Side-chain edits in a nanobody against a FeoA-like domain

The starting design is a nanobody that lays its CDR3 loop along a strand of the target, the ferrous iron transporter FeoA-like domain-containing protein of Amedibacterium intestinale. Every structure and binding outcome here is computed, not measured.

Target: MRADQLKKGEIARIIHIDVEPFLKKRLFFMGVHEGGRIRYIMSSPFYDPLLFMAAGNWLLLRKDIAKQIEVEVGQ

Starting design: EVQLVESGGGLVQPGGSLRLSCTTSTSTLRLFAAGWYRQAPGKQRELVASIFFGGEREYADSMKGRFTISRDNARNTVFLEMNNLTTEDTAVYYCNAIFYTPSIVAFSYWGQGTQVTVSS

Structure prediction before any mutation:
């Protein structure tokens, strides 16, 4: 499933990050990488961006970016 | 660039109270979420409380009604009221915050921390 499909409060393992290489490198530098964990917190009042918690940080992702992150619930 | 500054820490006796403040350097960016964390010597940093744009608040179970997070949007400030303190609350307290942005990705900002010491 994709990160934008998580339900509020769900924690998932990041399986694959299919974003542009520059953005993938920025995410990696901030601790957001394949094998890591991500928790969906809530959407903004405008339904975009989405708020996550990853690697001890708040993380805002636009929905189109979150759709490019494959995750697995239960890890 | 955004800077967060914590204040209000200090020495307090068990059973006492403190109010921590987290002041942001921006008056133009809107707060999306903020949190208070703490780190005791030799321990991992742990979440204490969070507050979100809609006013929803979350607290770690160990803080059970003793701590209150709040914000003053006019002063762009986040507070943590701590009551009935014990020696187990001794730690460096950090705030973090994340702001609305047109960027495709954004991460939270962190303050440098304020020391809270609970000792008789």
């Amino acid at each position: 499933m994709r990160a934008d499909q998580l339900k509020k409060g769900e924690i998932a393992r990041i399986i694959h990050i299919d974003v542009e290489p520059f953005l993938k490198k920025r995410l990696f530098f901030m601790g957001v990488h394949e094998g890591g964990r991500i928790r969906y917190i809530m959407s903004s009042p405008f339904y975009d961006p989405l708020l996550f918690m990853a690697a001890g940080n708040w993380l805002l992702l636009r929905k189109d970016i979150a759709k490019q992150i494959e995750v697995e619930v239960g890890q | 660039e955004v800077q967060l500054v914590e204040s209000g820490g200090g020495l307090v006796q068990p059973g006492g109270s403190l109010r921590l403040s987290c002041t942001t350097s921006t008056s133009t960016l809107r707060l999306f979420a903020a949190g208070w964390y703490r780190q005791a010597p030799g321990k991992q940093r742990e979440l204490v409380a969070s507050i979100f744009f809609g006013g929803e608040r979350e607290y770690a179970d160990s803080m059970k009604g003793r701590f209150t997070i709040s914000r003053d949007n006019a002063r762009n400030t986040v507070f943590l009221e701590m009551n009935n303190l014990t020696t187990e609350d001794t730690a460096v307290y950090y705030c973090n915050a994340i702001f609305y942005t047109p960027s495709i990705v954004a991460f939270s900002y962190w303050g440098q921390g304020t020391q809270v010491t609970v000792s008789s």

Numbering is sequential along each chain, not by an antibody scheme. In CDR3, binder residues 104, 106 and 108 form backbone hydrogen bonds with target Arg62, Leu60 and Trp58, while Val105 and Phe107 meet a hydrophobic helix. Phe32 in CDR1 and Phe52 in CDR2 cover target Met42 and Leu51.

With asparagine in place of Phe32 and tyrosine in place of Ile98 (CDR3), the predicted interface is far less stable. No reliable pose emerges. Both original side chains touch target Leu60, so added polarity or bulk may disrupt this hydrophobic patch.

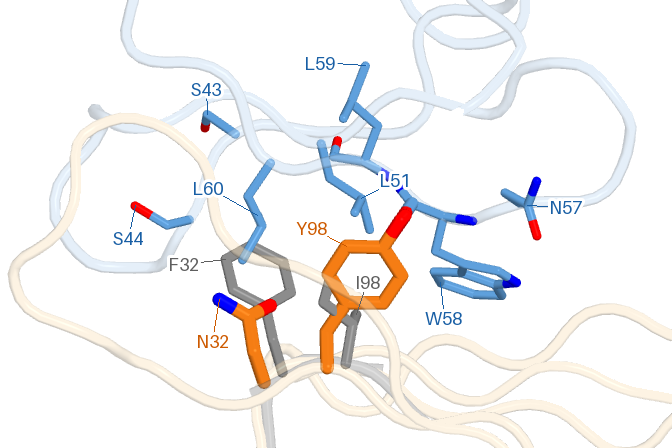
Asn32 and Tyr98 near target Leu51, Trp58 and Leu60, with old side chains gray, new ones orange and target residues blue. These views use one predicted model apiece and draw its polar contacts as dashes; the description keeps to bonds found in a majority of the models.

If isoleucine stands in place of Phe32 and threonine in place of Ser108, the binder is predicted to bind about equally well. Ile32 retains target Leu51 and Leu60, and Thr108 keeps its bonds to the target's Trp58 backbone, though not to Asn57. Neither original side chain seems essential.

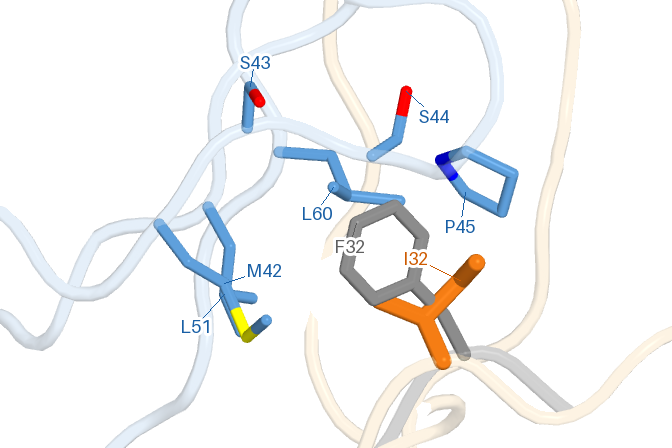
Ile32 with target Pro45, Leu51 and Leu60.

According to the prediction, leucine in place of Tyr100 and serine in place of Ala106, both in CDR3, give better binding than the start. Tyrosine only grazes target Ser44 and Pro45, whereas leucine rests against Pro49, a plausible hydrophobic gain. Ser106 preserves the backbone bond. Both edits are carried forward.

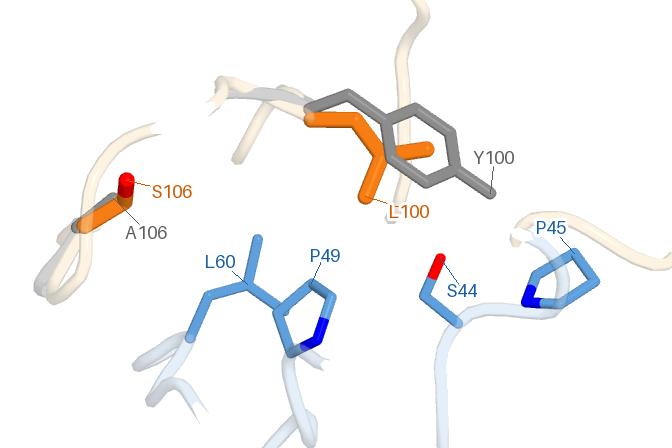
Leu100 and Ser106 with target Pro49 and Leu60.

Asparagine in place of Ala34 (CDR1) and serine in place of Phe52 are predicted to be strongly unfavorable. The complex has no dependable pose. Ala34 is marginal to the interface, but Phe52 spans target Ile41, Met42, Leu51 and Trp58, a surface serine is probably too small and polar to cover.

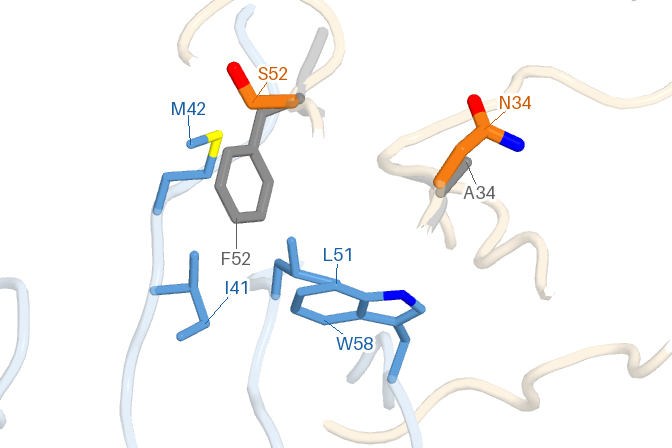
Asn34 and Ser52, laid onto the earlier pose, with target Ile41, Met42, Leu51 and Trp58.

Aspartate in place of Glu56 (CDR2) and tyrosine in place of Phe107 appear detrimental to predicted binding. The shorter acid loses the salt bridge to target Lys8. Tyr107 keeps target Met30 but leaves Leu27 and Leu59, perhaps because its hydroxyl suits that nonpolar pocket poorly.

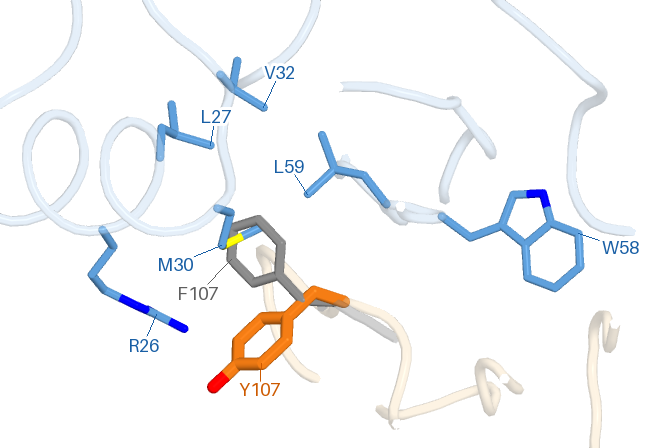
Tyr107 with target Leu27, Met30 and Leu59.

Given isoleucine in place of Phe32 and proline in place of Ile98, the variant is expected to fall far short of the best design so far. Pro98 loses target Leu59, and the hydrogen bond from binder Asn96 to target Trp58 disappears. Since Ile32 is tolerated earlier, proline's constrained backbone is the likelier cause.

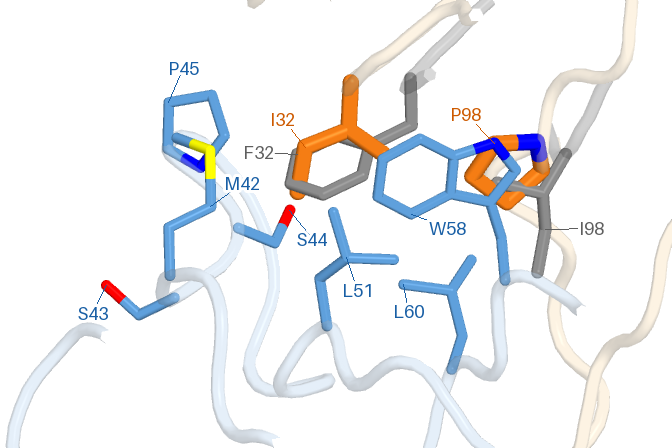
Ile32 and Pro98 with target Leu51, Trp58 and Leu60.

With glutamine in place of Phe32 and arginine in place of Ile104, the modelled interface is more stable. Arg104 keeps isoleucine's contacts with target Arg62 and Ile65 and adds a salt bridge to Glu20. That may explain the gain, since Gln32 retains only target Leu60, but the edits are not separated. Both are kept.

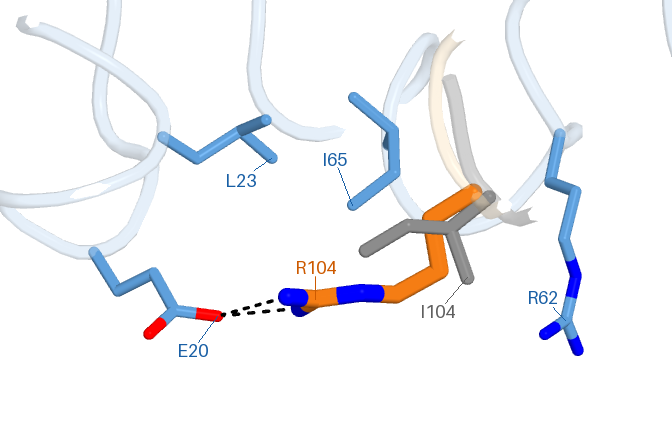
Arg104 with target Glu20, Arg62 and Ile65.

If valine stands in place of Phe99 (CDR3) and tyrosine in place of Phe107, the binder is predicted to bind worse. Position 99 hardly meets the target either way. Tyr107 again loses target Leu27 and Leu59, strengthening the suspicion against its hydroxyl.

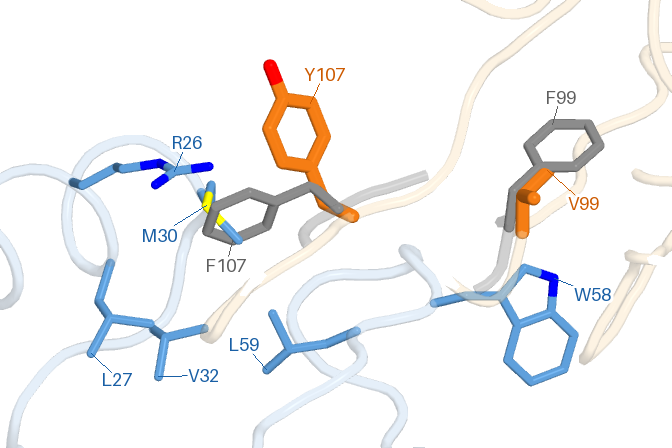
Val99 and Tyr107, with target Leu27, Met30 and Leu59.

According to the prediction, methionine in place of Ser103 (CDR3) and phenylalanine in place of Val105 bind much like the best design so far. Position 103 stays peripheral. Phe105 keeps target Leu23 and trades Leu61 for Ile65, one hydrophobic partner for another. Binder Leu100 shifts from target Pro49 to Pro45.

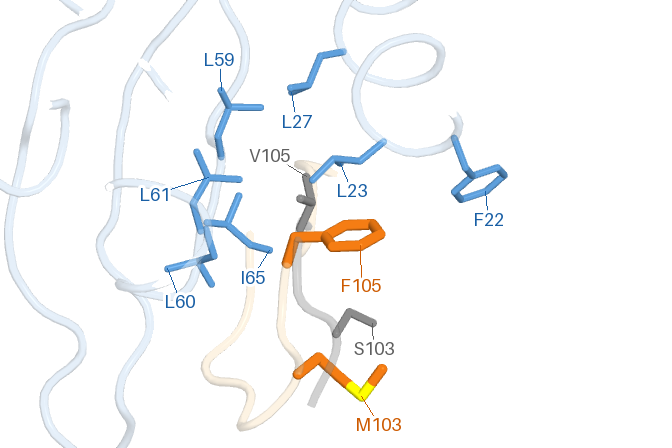
Met103 and Phe105, with target Leu23, Leu61 and Ile65.

Leucine in place of Phe52 and glutamate in place of Ser106 have little predicted effect. Leu52 gives up target Leu51 but still covers Ile41, Met42 and Trp58, suggesting that an aromatic ring is optional. Glu106 keeps the backbone bond to target Leu60, which needs no particular side chain.

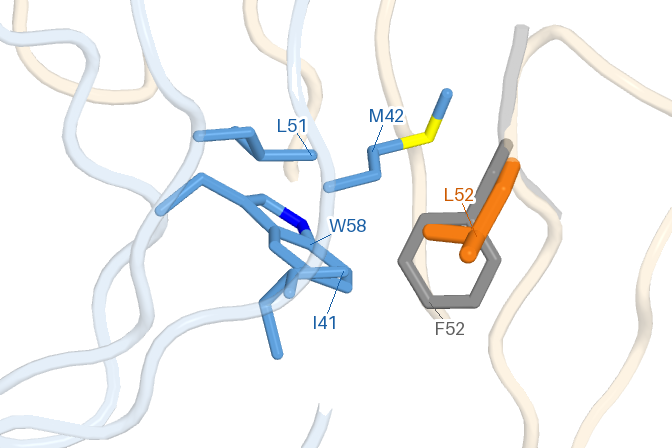
Leu52 with target Ile41, Met42, Leu51 and Trp58.

Tyrosine in place of Phe52 and leucine in place of Ser108 appear highly detrimental to predicted binding. Tyr52 keeps phenylalanine's contacts. Leu108 loses its hydrogen bonds to target Asn57 and Trp58, and binder Asn96 and Trp110 lose theirs, so disruption of this polar network is the more evident explanation.

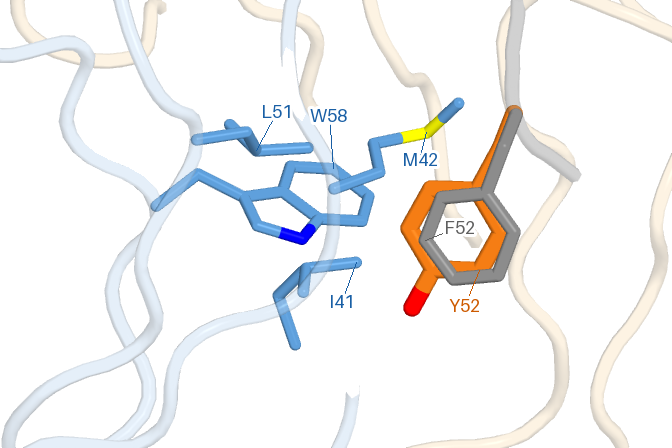
Tyr52 with target Ile41, Met42, Leu51 and Trp58.

Given valine in place of Leu100 and phenylalanine in place of Arg104, the variant is expected to bind less well than the best design so far. Val100 moves from target Pro49 to Phe46 and Tyr47. Phe104 holds target Arg62 and Ile65 but cannot pair with Glu20, consistent with a useful positive charge here.

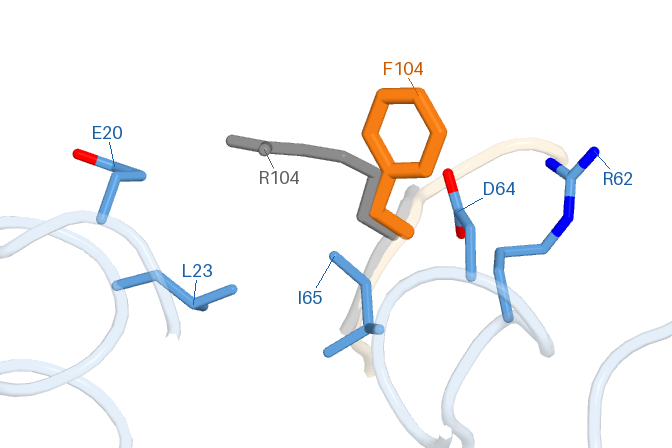
Phe104 with target Glu20, Arg62 and Ile65.

With proline in place of Ala33 (CDR1) and tyrosine in place of Asn96 (CDR3), the predicted interface is less stable. Pro33 adds target Leu51, but Tyr96 touches Trp58 without asparagine's hydrogen bond. A salt bridge between binder Glu58 and target Arg39 also goes, so lost polar contacts may outweigh added packing.

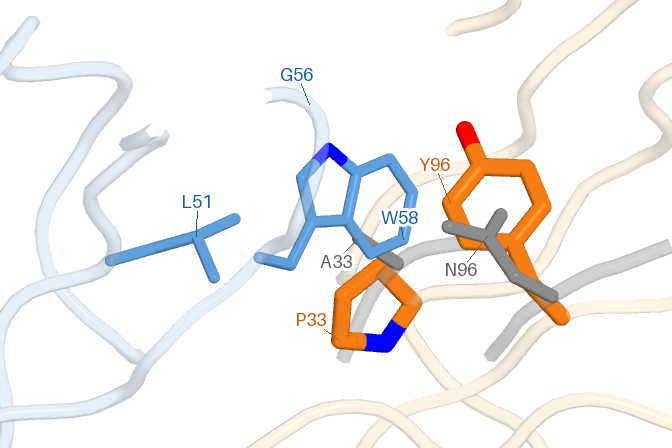
Pro33 and Tyr96 with target Leu51 and Trp58.

If leucine stands in place of Ala34 and asparagine in place of Ser108, predicted binding is about unchanged. Leu34 remains marginal. Asn108 loses the main-chain pairing but still hydrogen-bonds to target Asn57 and the Trp58 backbone, which apparently suffices.

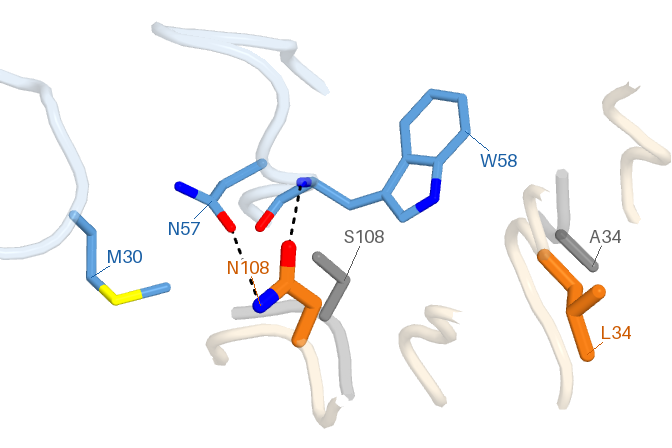
Leu34 and Asn108 with target Asn57 and Trp58.

According to the prediction, valine in place of Phe107 and threonine in place of Ser108 bind far worse than the best design so far. Val107 reaches only target Met30, and Thr108 loses its main-chain pairing and its bond to target Asn57. Threonine is tolerated earlier, so an underfilled pocket at 107 is the likelier cause.

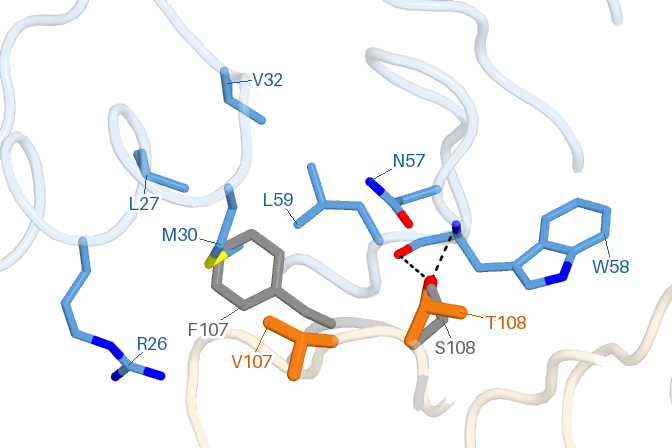
Val107 and Thr108 with target Leu27, Met30, Asn57, Trp58 and Leu59.

Methionine in place of Ala97 and tryptophan in place of Pro102, both in CDR3, are predicted to be favorable. Position 97 only brushes target Trp58 before and after. Where proline skims target Arg62, tryptophan's broad ring lies against Asp48, Pro49 and Arg62, plausibly supplying the gain. Both edits are carried forward.

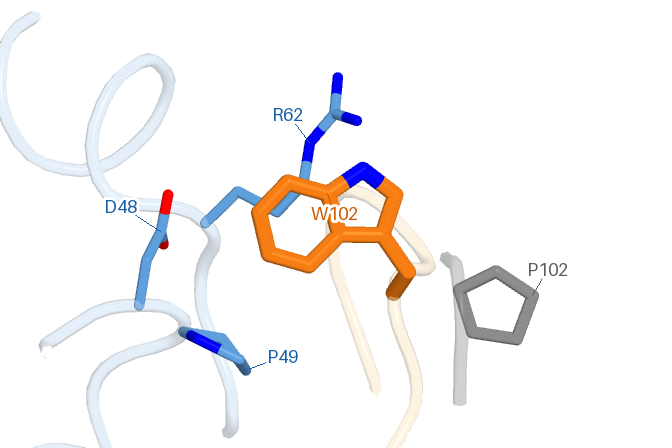
Trp102 with target Asp48, Pro49 and Arg62.

Isoleucine in place of Leu100 and glycine in place of Ser103 appear detrimental to predicted binding. Ile100 exchanges target Pro49 for Pro45, and binder Ser108 loses its side-chain hydrogen bonds. A similar shift at 100 is tolerated earlier, so the contacts leave the cause uncertain; glycine may loosen the loop.

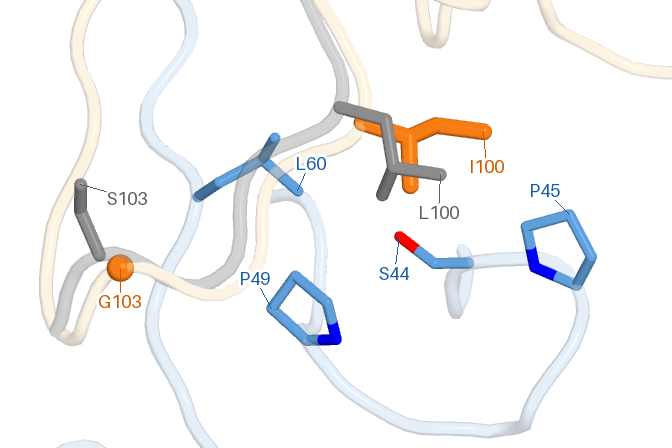
Ile100 and Gly103 with target Ser44, Pro45 and Pro49.

The best design overall carries Gln32, Met97, Leu100, Trp102, Arg104 and Ser106. It is predicted to bind far better than the start, with a confidently modelled interface.

Final design: EVQLVESGGGLVQPGGSLRLSCTTSTSTLRLQAAGWYRQAPGKQRELVASIFFGGEREYADSMKGRFTISRDNARNTVFLEMNNLTTEDTAVYYCNMIFLTWSRVSFSYWGQGTQVTVSS

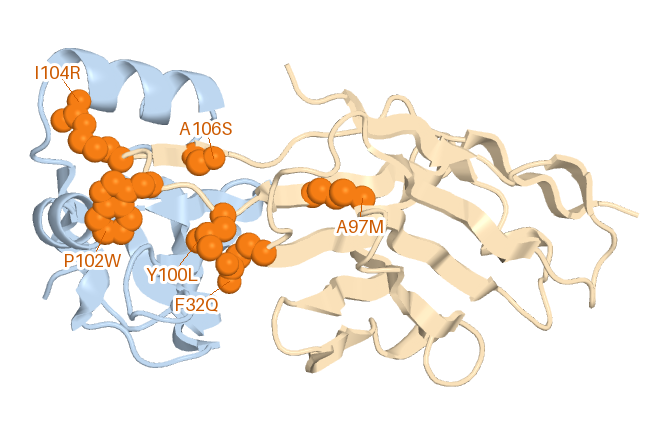
The final complex, with the target pale blue, the binder pale orange and side chains differing from the start as orange spheres.

Since all edits come in pairs, single-position preferences remain inferences. The predictions favor a CDR3 paired with the target strand around Trp58 and Leu60, anchored by hydrophobic Ile98 and by Phe107 among target Leu27, Met30 and Leu59. They favor asparagine at binder position 96, a small polar residue at 108, and phenylalanine or leucine at 52. At the edges, they favor binder Leu100 and Trp102 near target Pro49, Arg104 opposite target Glu20, and Glu56 opposite target Lys8. Binder positions 32, 105 and 106 allow some variety. The predictions disfavor tyrosine or valine at 107, proline or tyrosine at 98, serine at 52, and edits that strip the hydrogen bonds around target Asn57 and Trp58.